The target is the GSKIP domain-containing protein from Hexacorallia.

Target sequence: MEEQEIDFRDEAQGVIKDIAFSVSQISVSEKLPSSRESVFLNIETKENICFCVQLCIQGFRVVSNTFDFCSFDEKDSITQNTPFYETIYALLDTISPGYSQMFGNELSRKLSELQQKTSSH

Starting binder: SPRYPSKKEREEAMEEIKRRMREIKRRAQEKQAKGEKLSEKELQEIIEQLAALVFEAAMKFASFLEAMEEAMKVFEEILKGQ

This is the structural model for those sequences.
Amino acid sequence: MEEQEIDFRDEAQGVIKDIAFSVSQISVSEKLPSSRESVFLNIETKENICFCVQLCIQGFRVVSNTFDFCSFDEKDSITQNTPFYETIYALLDTISPGYSQMFGNELSRKLSELQQKTSSH
Amino acid sequence: SPRYPSKKEREEAMEEIKRRMREIKRRAQEKQAKGEKLSEKELQEIIEQLAALVFEAAMKFASFLEAMEEAMKVFEEILKGQ
Repeated sequence: MEEQEIDFRDEAQGVIKDIAFSVSQISVSEKLPSSRESVFLNIETKENICFCVQLCIQGFRVVSNTFDFCSFDEKDSITQNTPFYETIYALLDTISPGYSQMFGNELSRKLSELQQKTSSH
Repeated sequence: SPRYPSKKEREEAMEEIKRRMREIKRRAQEKQAKGEKLSEKELQEIIEQLAALVFEAAMKFASFLEAMEEAMKVFEEILKGQ
């Protein structure tokens, strides 16, 4: 079996479907290079903070604070020490402190609404 | 160093999460089958357990929607027994 079965263009579409409800915008950058090995995602949080994120075999990392821009040319100190995260959620939790708690709170609220809707006694 | 998980690793993690959700349902329904109702406190504990499993699925391998759908289904079925 071939080692490189992962096409990150396909993986990016799955990521978009997973998180679209929890961000203001997410899409694959059409201006930065896309390939089987690497794609870039433009993400705007609900706090209106914009990021460009690389997805590749190492995971997810912020590459700039601007849509469609990758700043790995040594001039932007913010991206020179940017770690890779295993999931988009781990990255979002770092960028937007409290994201994971908000996420869990909304899930609990949604489940509680089911309880109210059923009018159980 | 971080490594993007394989499709198989994600599928295995999701199936384990779903199994744990179904175990929560099984225990709740077993109690209901004996004629007992789950208290408001017990239902809240189930909500918290399901939310923690959805959170784990998301943080582990980015499988939020599938885990959320399963959690909603499980909780709906528990409520129907009340």

All structures and outcomes here are computational predictions, and none has been confirmed by experiment.

## Mutant 1

Changing binder proline 2 to serine and phenylalanine 75 to isoleucine leaves the prediction about level with the starting sequence. Ser2 only grazes target Phe84 and Glu86, where proline packed. Ile75 loses target Gln115 but keeps Leu111 and Leu114, which may be the contacts that matter.

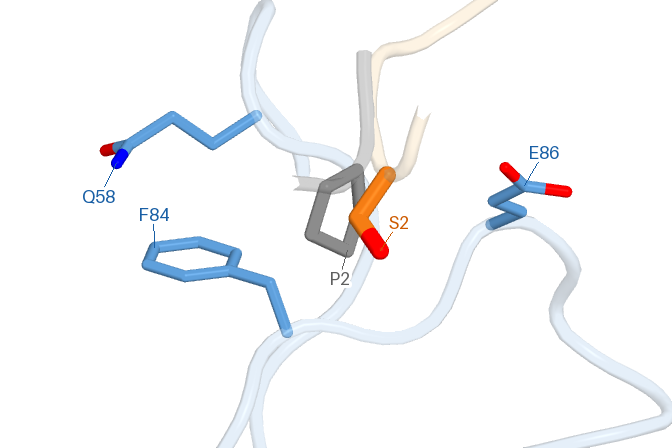
Proline 2 to serine near target Gln58, Phe84 and Glu86, with the old side chain gray, the new one orange and target residues blue. Here and below, any dashes link polar atoms that lie close in one sampled model; the discussion ignores those that don't recur across predictions.

## Mutant 2

Leucine 43 to valine with leucine 65 to lysine also comes out about even. Either residue at 43 just brushes target Gln115, and Lys65 gives up most of the leucine's contact with target Asp18. Both positions appear peripheral.

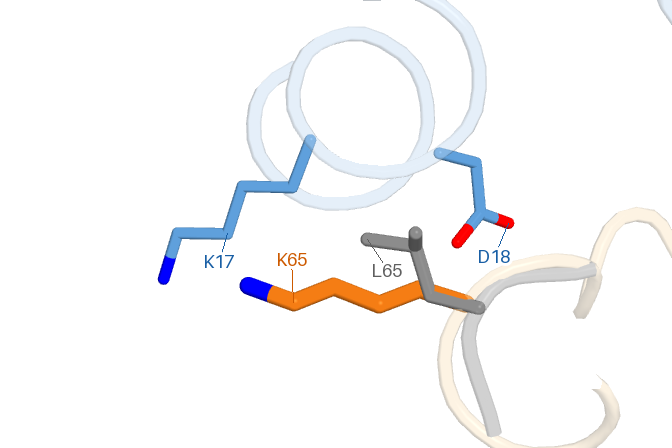
Leucine 65 to lysine beside target Lys17 and Asp18.

## Mutant 3

Phenylalanine 64 to isoleucine comes out ahead in the prediction. At the start of the binder's third helix, Ile64 retains target Tyr89 and Phe103, loses Phe21, and gains packing and a backbone hydrogen bond with Asp18. The smaller hydrophobic side chain may let the helix seat better. This mutant becomes the parent sequence.

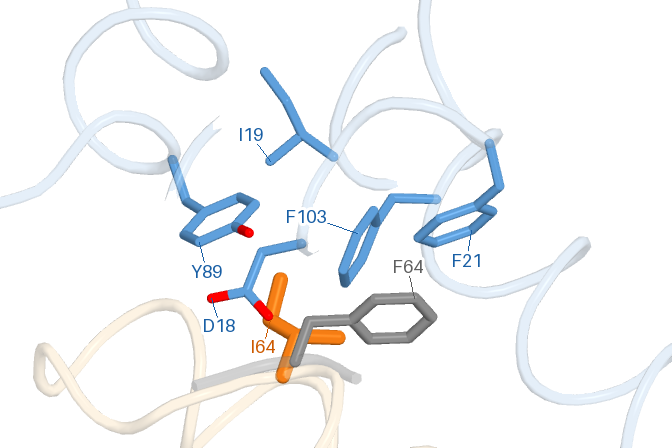
Phenylalanine 64 to isoleucine among target Asp18, Phe21, Tyr89 and Phe103.

## Mutant 4

Arginine 3 to lysine with methionine 68 to phenylalanine makes little difference. Lys3 preserves a hydrogen bond between the binder's backbone and that of target Ile57. Phe68 keeps target Lys110 and Leu111 and adds Leu107, suggesting that another nonpolar residue can stand in for methionine.

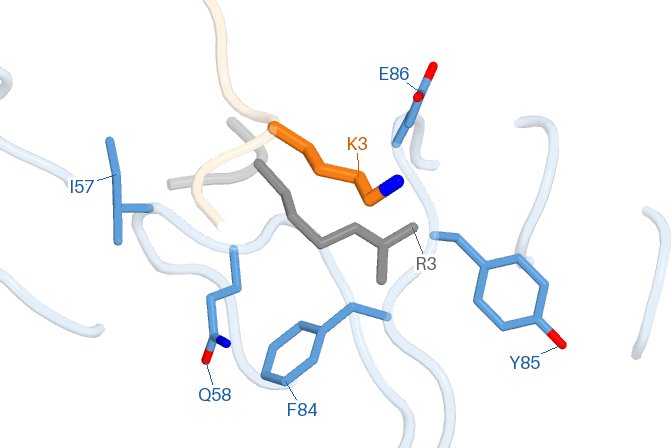
Arginine 3 to lysine near target Ile57, Gln58, Phe84 and Glu86.

## Mutant 5

Glutamine 44 to valine plus alanine 51 to arginine roughly ties with the parent sequence. Val44 has no lasting contact with the target. Arg51 forms hydrogen bonds to target Ser108 and the Gly104 backbone, but these may only repay the cost of drawing a charged group out of water.

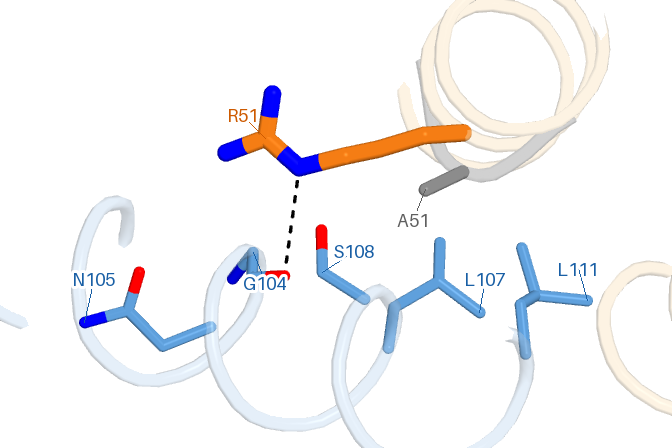
Alanine 51 to arginine beside target Gly104, Leu107 and Ser108.

## Mutant 6

With glutamine 44 to tyrosine and isoleucine 64 to glutamine, the design falls behind. Tyr44 stays clear of the target. Gln64 hydrogen-bonds to target Tyr89 and Tyr99 but loses Asp18. A polar amide probably suits this aromatic patch less well, although the two substitutions are not separated.

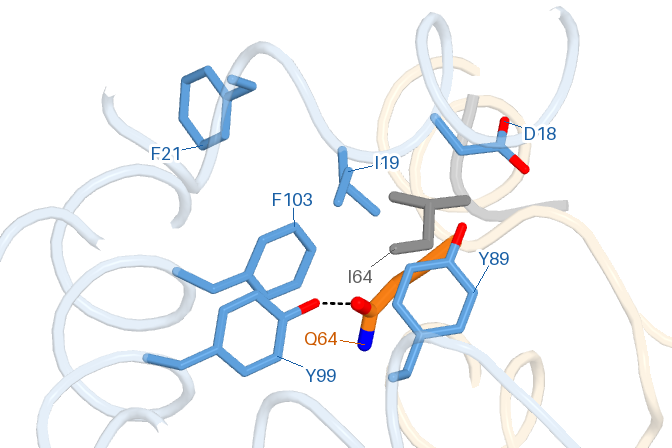
Isoleucine 64 to glutamine among target Asp18, Tyr89, Tyr99 and Phe103.

## Mutant 7

Serine 63 to asparagine with phenylalanine 75 to serine comes out behind. Loop position 63 only skims target Asp18 either way. The likelier cause is Ser75, too small and polar to replace the ring's packing against target Leu114 and Gln115.

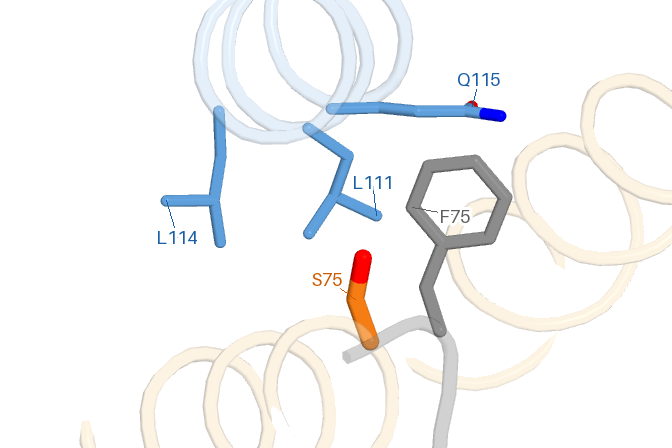
Phenylalanine 75 to serine opposite target Leu111, Leu114 and Gln115.

## Mutant 8

On its own, leucine 79 to threonine puts the design behind the parent sequence. Near the end of the third helix, leucine spans target Leu114, Gln115 and Thr118, whereas threonine reaches only Thr118. The position seems to need a longer nonpolar side chain.

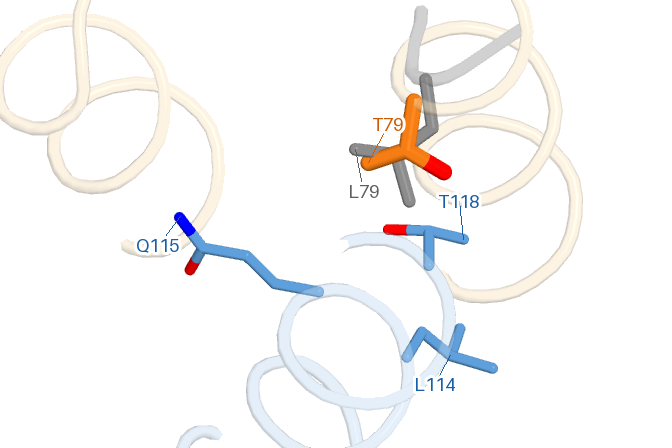
Leucine 79 to threonine opposite target Leu114, Gln115 and Thr118.

## Mutant 9

Pairing serine 63 to histidine with leucine 79 to threonine also trails in the prediction. His63 hardly engages target Asp18, and Thr79 again loses target Leu114 and Gln115. The threonine, already a setback alone, could account for the result.

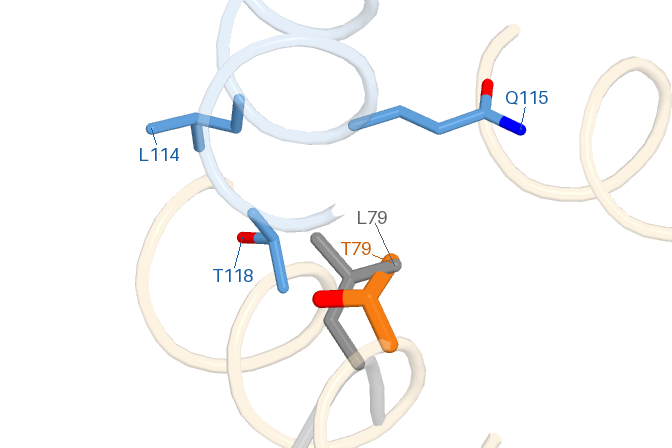
Leucine 79 to threonine in the double mutant, with target Leu114, Gln115 and Thr118.

## Mutant 10

Leucine 43 to histidine with methionine 68 to tyrosine comes out behind. His43 drops a marginal contact with target Gln115, while Tyr68 trades target Leu111 for Leu107. Since phenylalanine is tolerated at 68, the added hydroxyl is a plausible cause, though His43 may contribute.

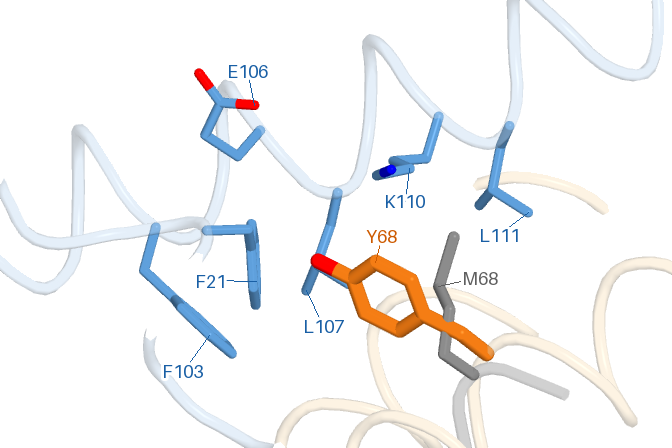
Methionine 68 to tyrosine among target Leu107, Lys110 and Leu111.

## Mutant 11

Isoleucine 47 to tyrosine and isoleucine 64 to lysine together land far behind. In the second helix, Tyr47 keeps target Leu111 but loses Ser108 and Ser112. Lys64 loses target Asp18 and brings a charge to the patch around Tyr89 and Phe103, probably an expensive place to bury one.

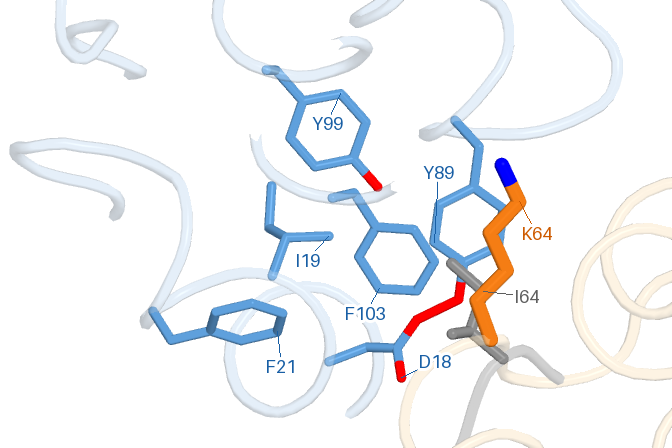
Isoleucine 64 to lysine among target Asp18, Tyr89 and Phe103.

## Mutant 12

Alanine 51 to valine with methionine 59 to lysine comes out ahead. Val51 stays on target Leu107 and Lys59 on target Tyr89, but neither gains a partner, so their own contacts do not explain the result. The binder may settle differently, since its Val54 now meets target Phe103 and its Ser63 hydrogen-bonds to target Asp18. Both substitutions enter the parent sequence.

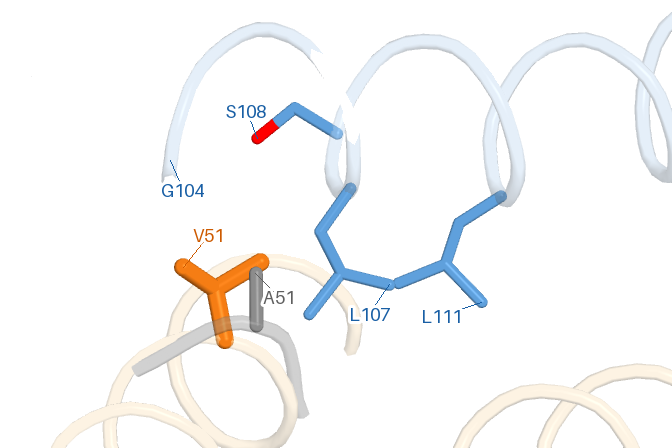
Alanine 51 to valine beside target Gly104, Leu107 and Ser108.

## Mutant 13

The prediction puts isoleucine 47 to tyrosine with phenylalanine 61 to valine behind the parent sequence. Tyr47 gains a hydrogen bond to target Ser108, but binder Phe75 loses target Leu111 and Leu114, perhaps displaced by the new ring. Val61 also sheds packing against target Glu86 and Thr87, so the cause is uncertain.

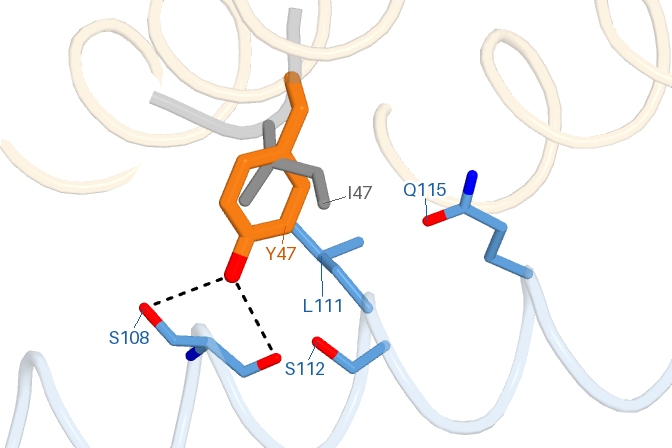
Isoleucine 47 to tyrosine opposite target Ser108, Leu111 and Ser112.

## Mutant 14

Methionine 68 to arginine comes out far behind. In the parent sequence, methionine lies against target Phe21 and Phe103. Arginine abandons both and puts its positive charge near target Lys110, so repulsion probably compounds the lost hydrophobic packing.

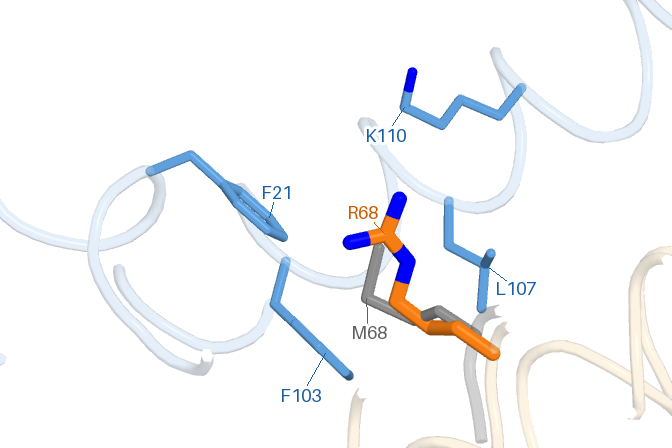
Methionine 68 to arginine among target Phe21, Phe103 and Lys110.

## Mutant 15

Changing phenylalanine 75 to arginine leaves the design behind. Arg75 keeps target Leu111 and hydrogen-bonds to its backbone, but both it and binder Leu79 lose target Leu114. The polar bond apparently cannot make up for uncovering that leucine.

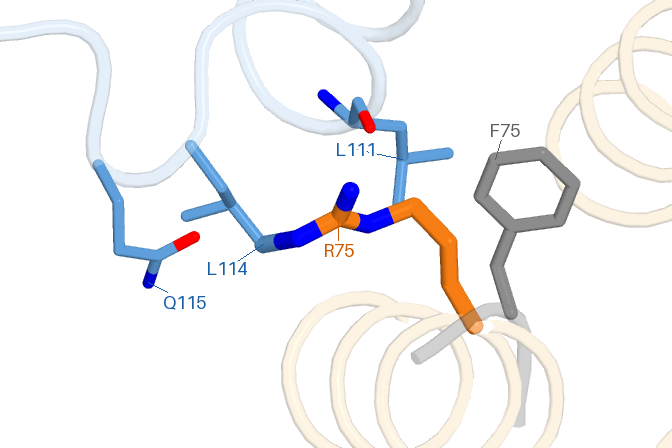
Phenylalanine 75 to arginine opposite target Leu111, Leu114 and Gln115.

## Mutant 16

Arginine 3 to tyrosine with isoleucine 64 to arginine falls far behind. Tyr3 adds packing against target Ile57, while Arg64 loses target Asp18 and lies against Tyr89 and Phe103. As with lysine, charge at 64 is the likely problem, though neither is tested alone.

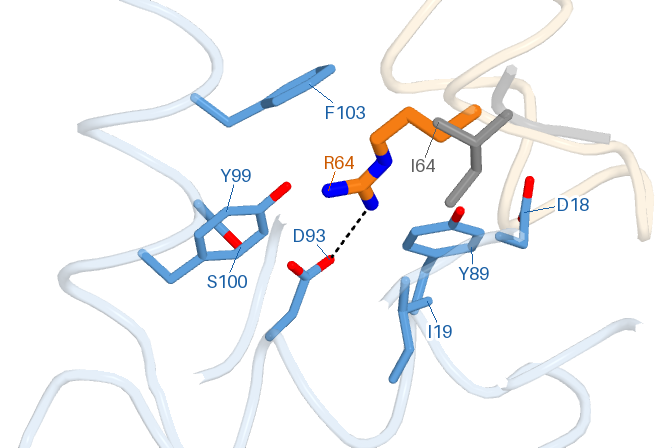
Isoleucine 64 to arginine among target Asp18, Tyr89 and Phe103.

## Mutant 17

Phenylalanine 55 to glutamine with phenylalanine 61 to glycine comes out far ahead. In the second helix, Gln55 preserves packing with target Tyr89 and Phe103 and adds hydrogen bonds to Tyr89 and the Ser100 backbone. Gly61 gives up packing against target Glu86 and Thr87 but may relax the loop, and binder Lys59 gains a backbone hydrogen bond to Thr87. Either substitution or both could be responsible, and both join the parent sequence.

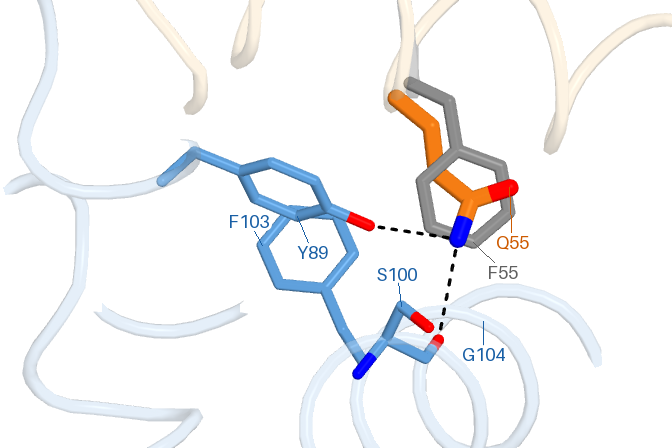
Phenylalanine 55 to glutamine beside target Tyr89, Ser100 and Phe103.

## Mutant 18

Tried alone, phenylalanine 75 to isoleucine runs about level with the parent sequence. Ile75 holds target Leu114, and binder Ala71 takes up the contact with target Leu111. Hydrophobic bulk seems to matter more here than an aromatic ring.

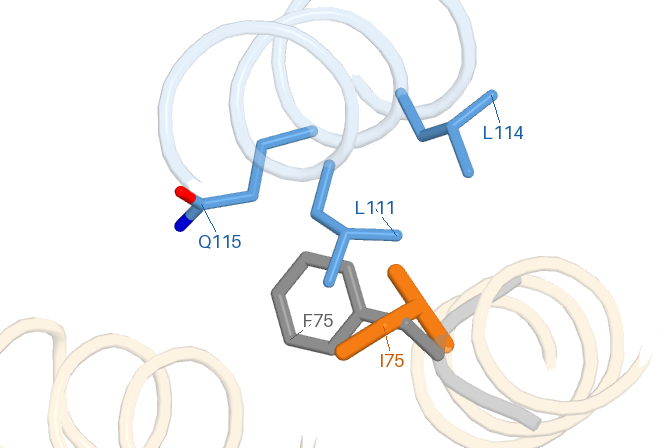
Phenylalanine 75 to isoleucine opposite target Leu111, Leu114 and Gln115.

## Mutant 19

Arginine 3 to alanine with lysine 7 to methionine leaves the prediction essentially unchanged. Position 3 only brushes the target loops around Ile57 and Glu86, and neither residue at 7 makes a stable contact, so both side chains appear dispensable to the interface.

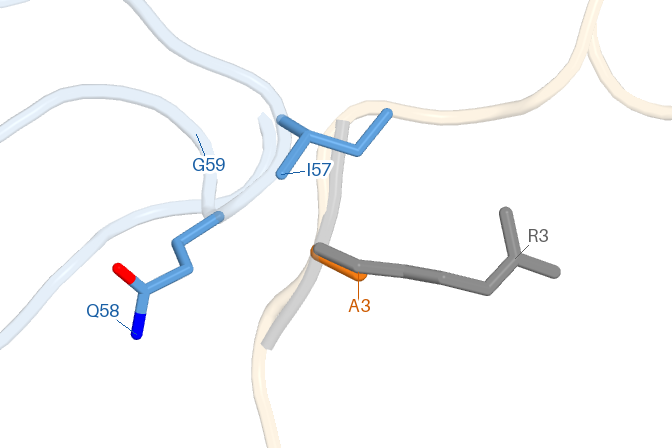
Arginine 3 to alanine near target Ile57, Gln58 and Gly59.

## What the predictions favor

The best design is mutant 17, which carries Val51, Gln55, Lys59, Gly61 and Ile64 and comes out far ahead of the start, with a confidently predicted interface.

Final binder: SPRYPSKKEREEAMEEIKRRMREIKRRAQEKQAKGEKLSEKELQEIIEQLVALVQEAAKKGASILEAMEEAMKVFEEILKGQ

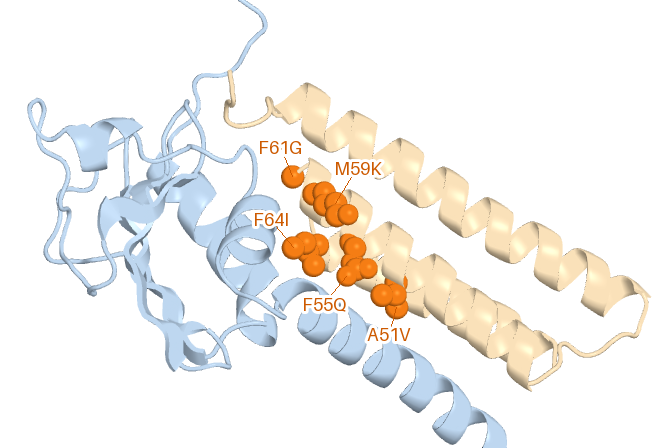
The final complex, with the target pale blue, the binder pale orange and side chains that differ from the start as orange spheres.

The predictions favor hydrophobic cover along the target helix bearing Phe103, Leu107, Leu111 and Leu114. The binder supplies it with Ile47, Leu50, Val51 and Val54 from its second helix and Ile64, Met68, Met72, Phe75 and Leu79 from its third. Isoleucine fares best at 64, methionine or phenylalanine serves at 68, phenylalanine or isoleucine at 75, and leucine at 79.

Polar groups appear most useful where they add hydrogen bonds while keeping the packing, as binder Gln55, favored together with Gly61, does at target Tyr89 and Ser100. Binder Tyr4 nestles against target Phe8, Leu55, Ile57 and Phe60, and binder Arg10 forms a salt bridge with target Glu11, though neither position is varied. Binder positions 2, 3, 7 and 65 tolerate the replacements seen in the level mutants.

The predictions argue most strongly against positive charge at binder position 68 and probably at 64. They also disfavor polar side chains at 75 and 79 and, on the weaker evidence of paired substitutions, glutamine at 64 and tyrosine at 47 or 68.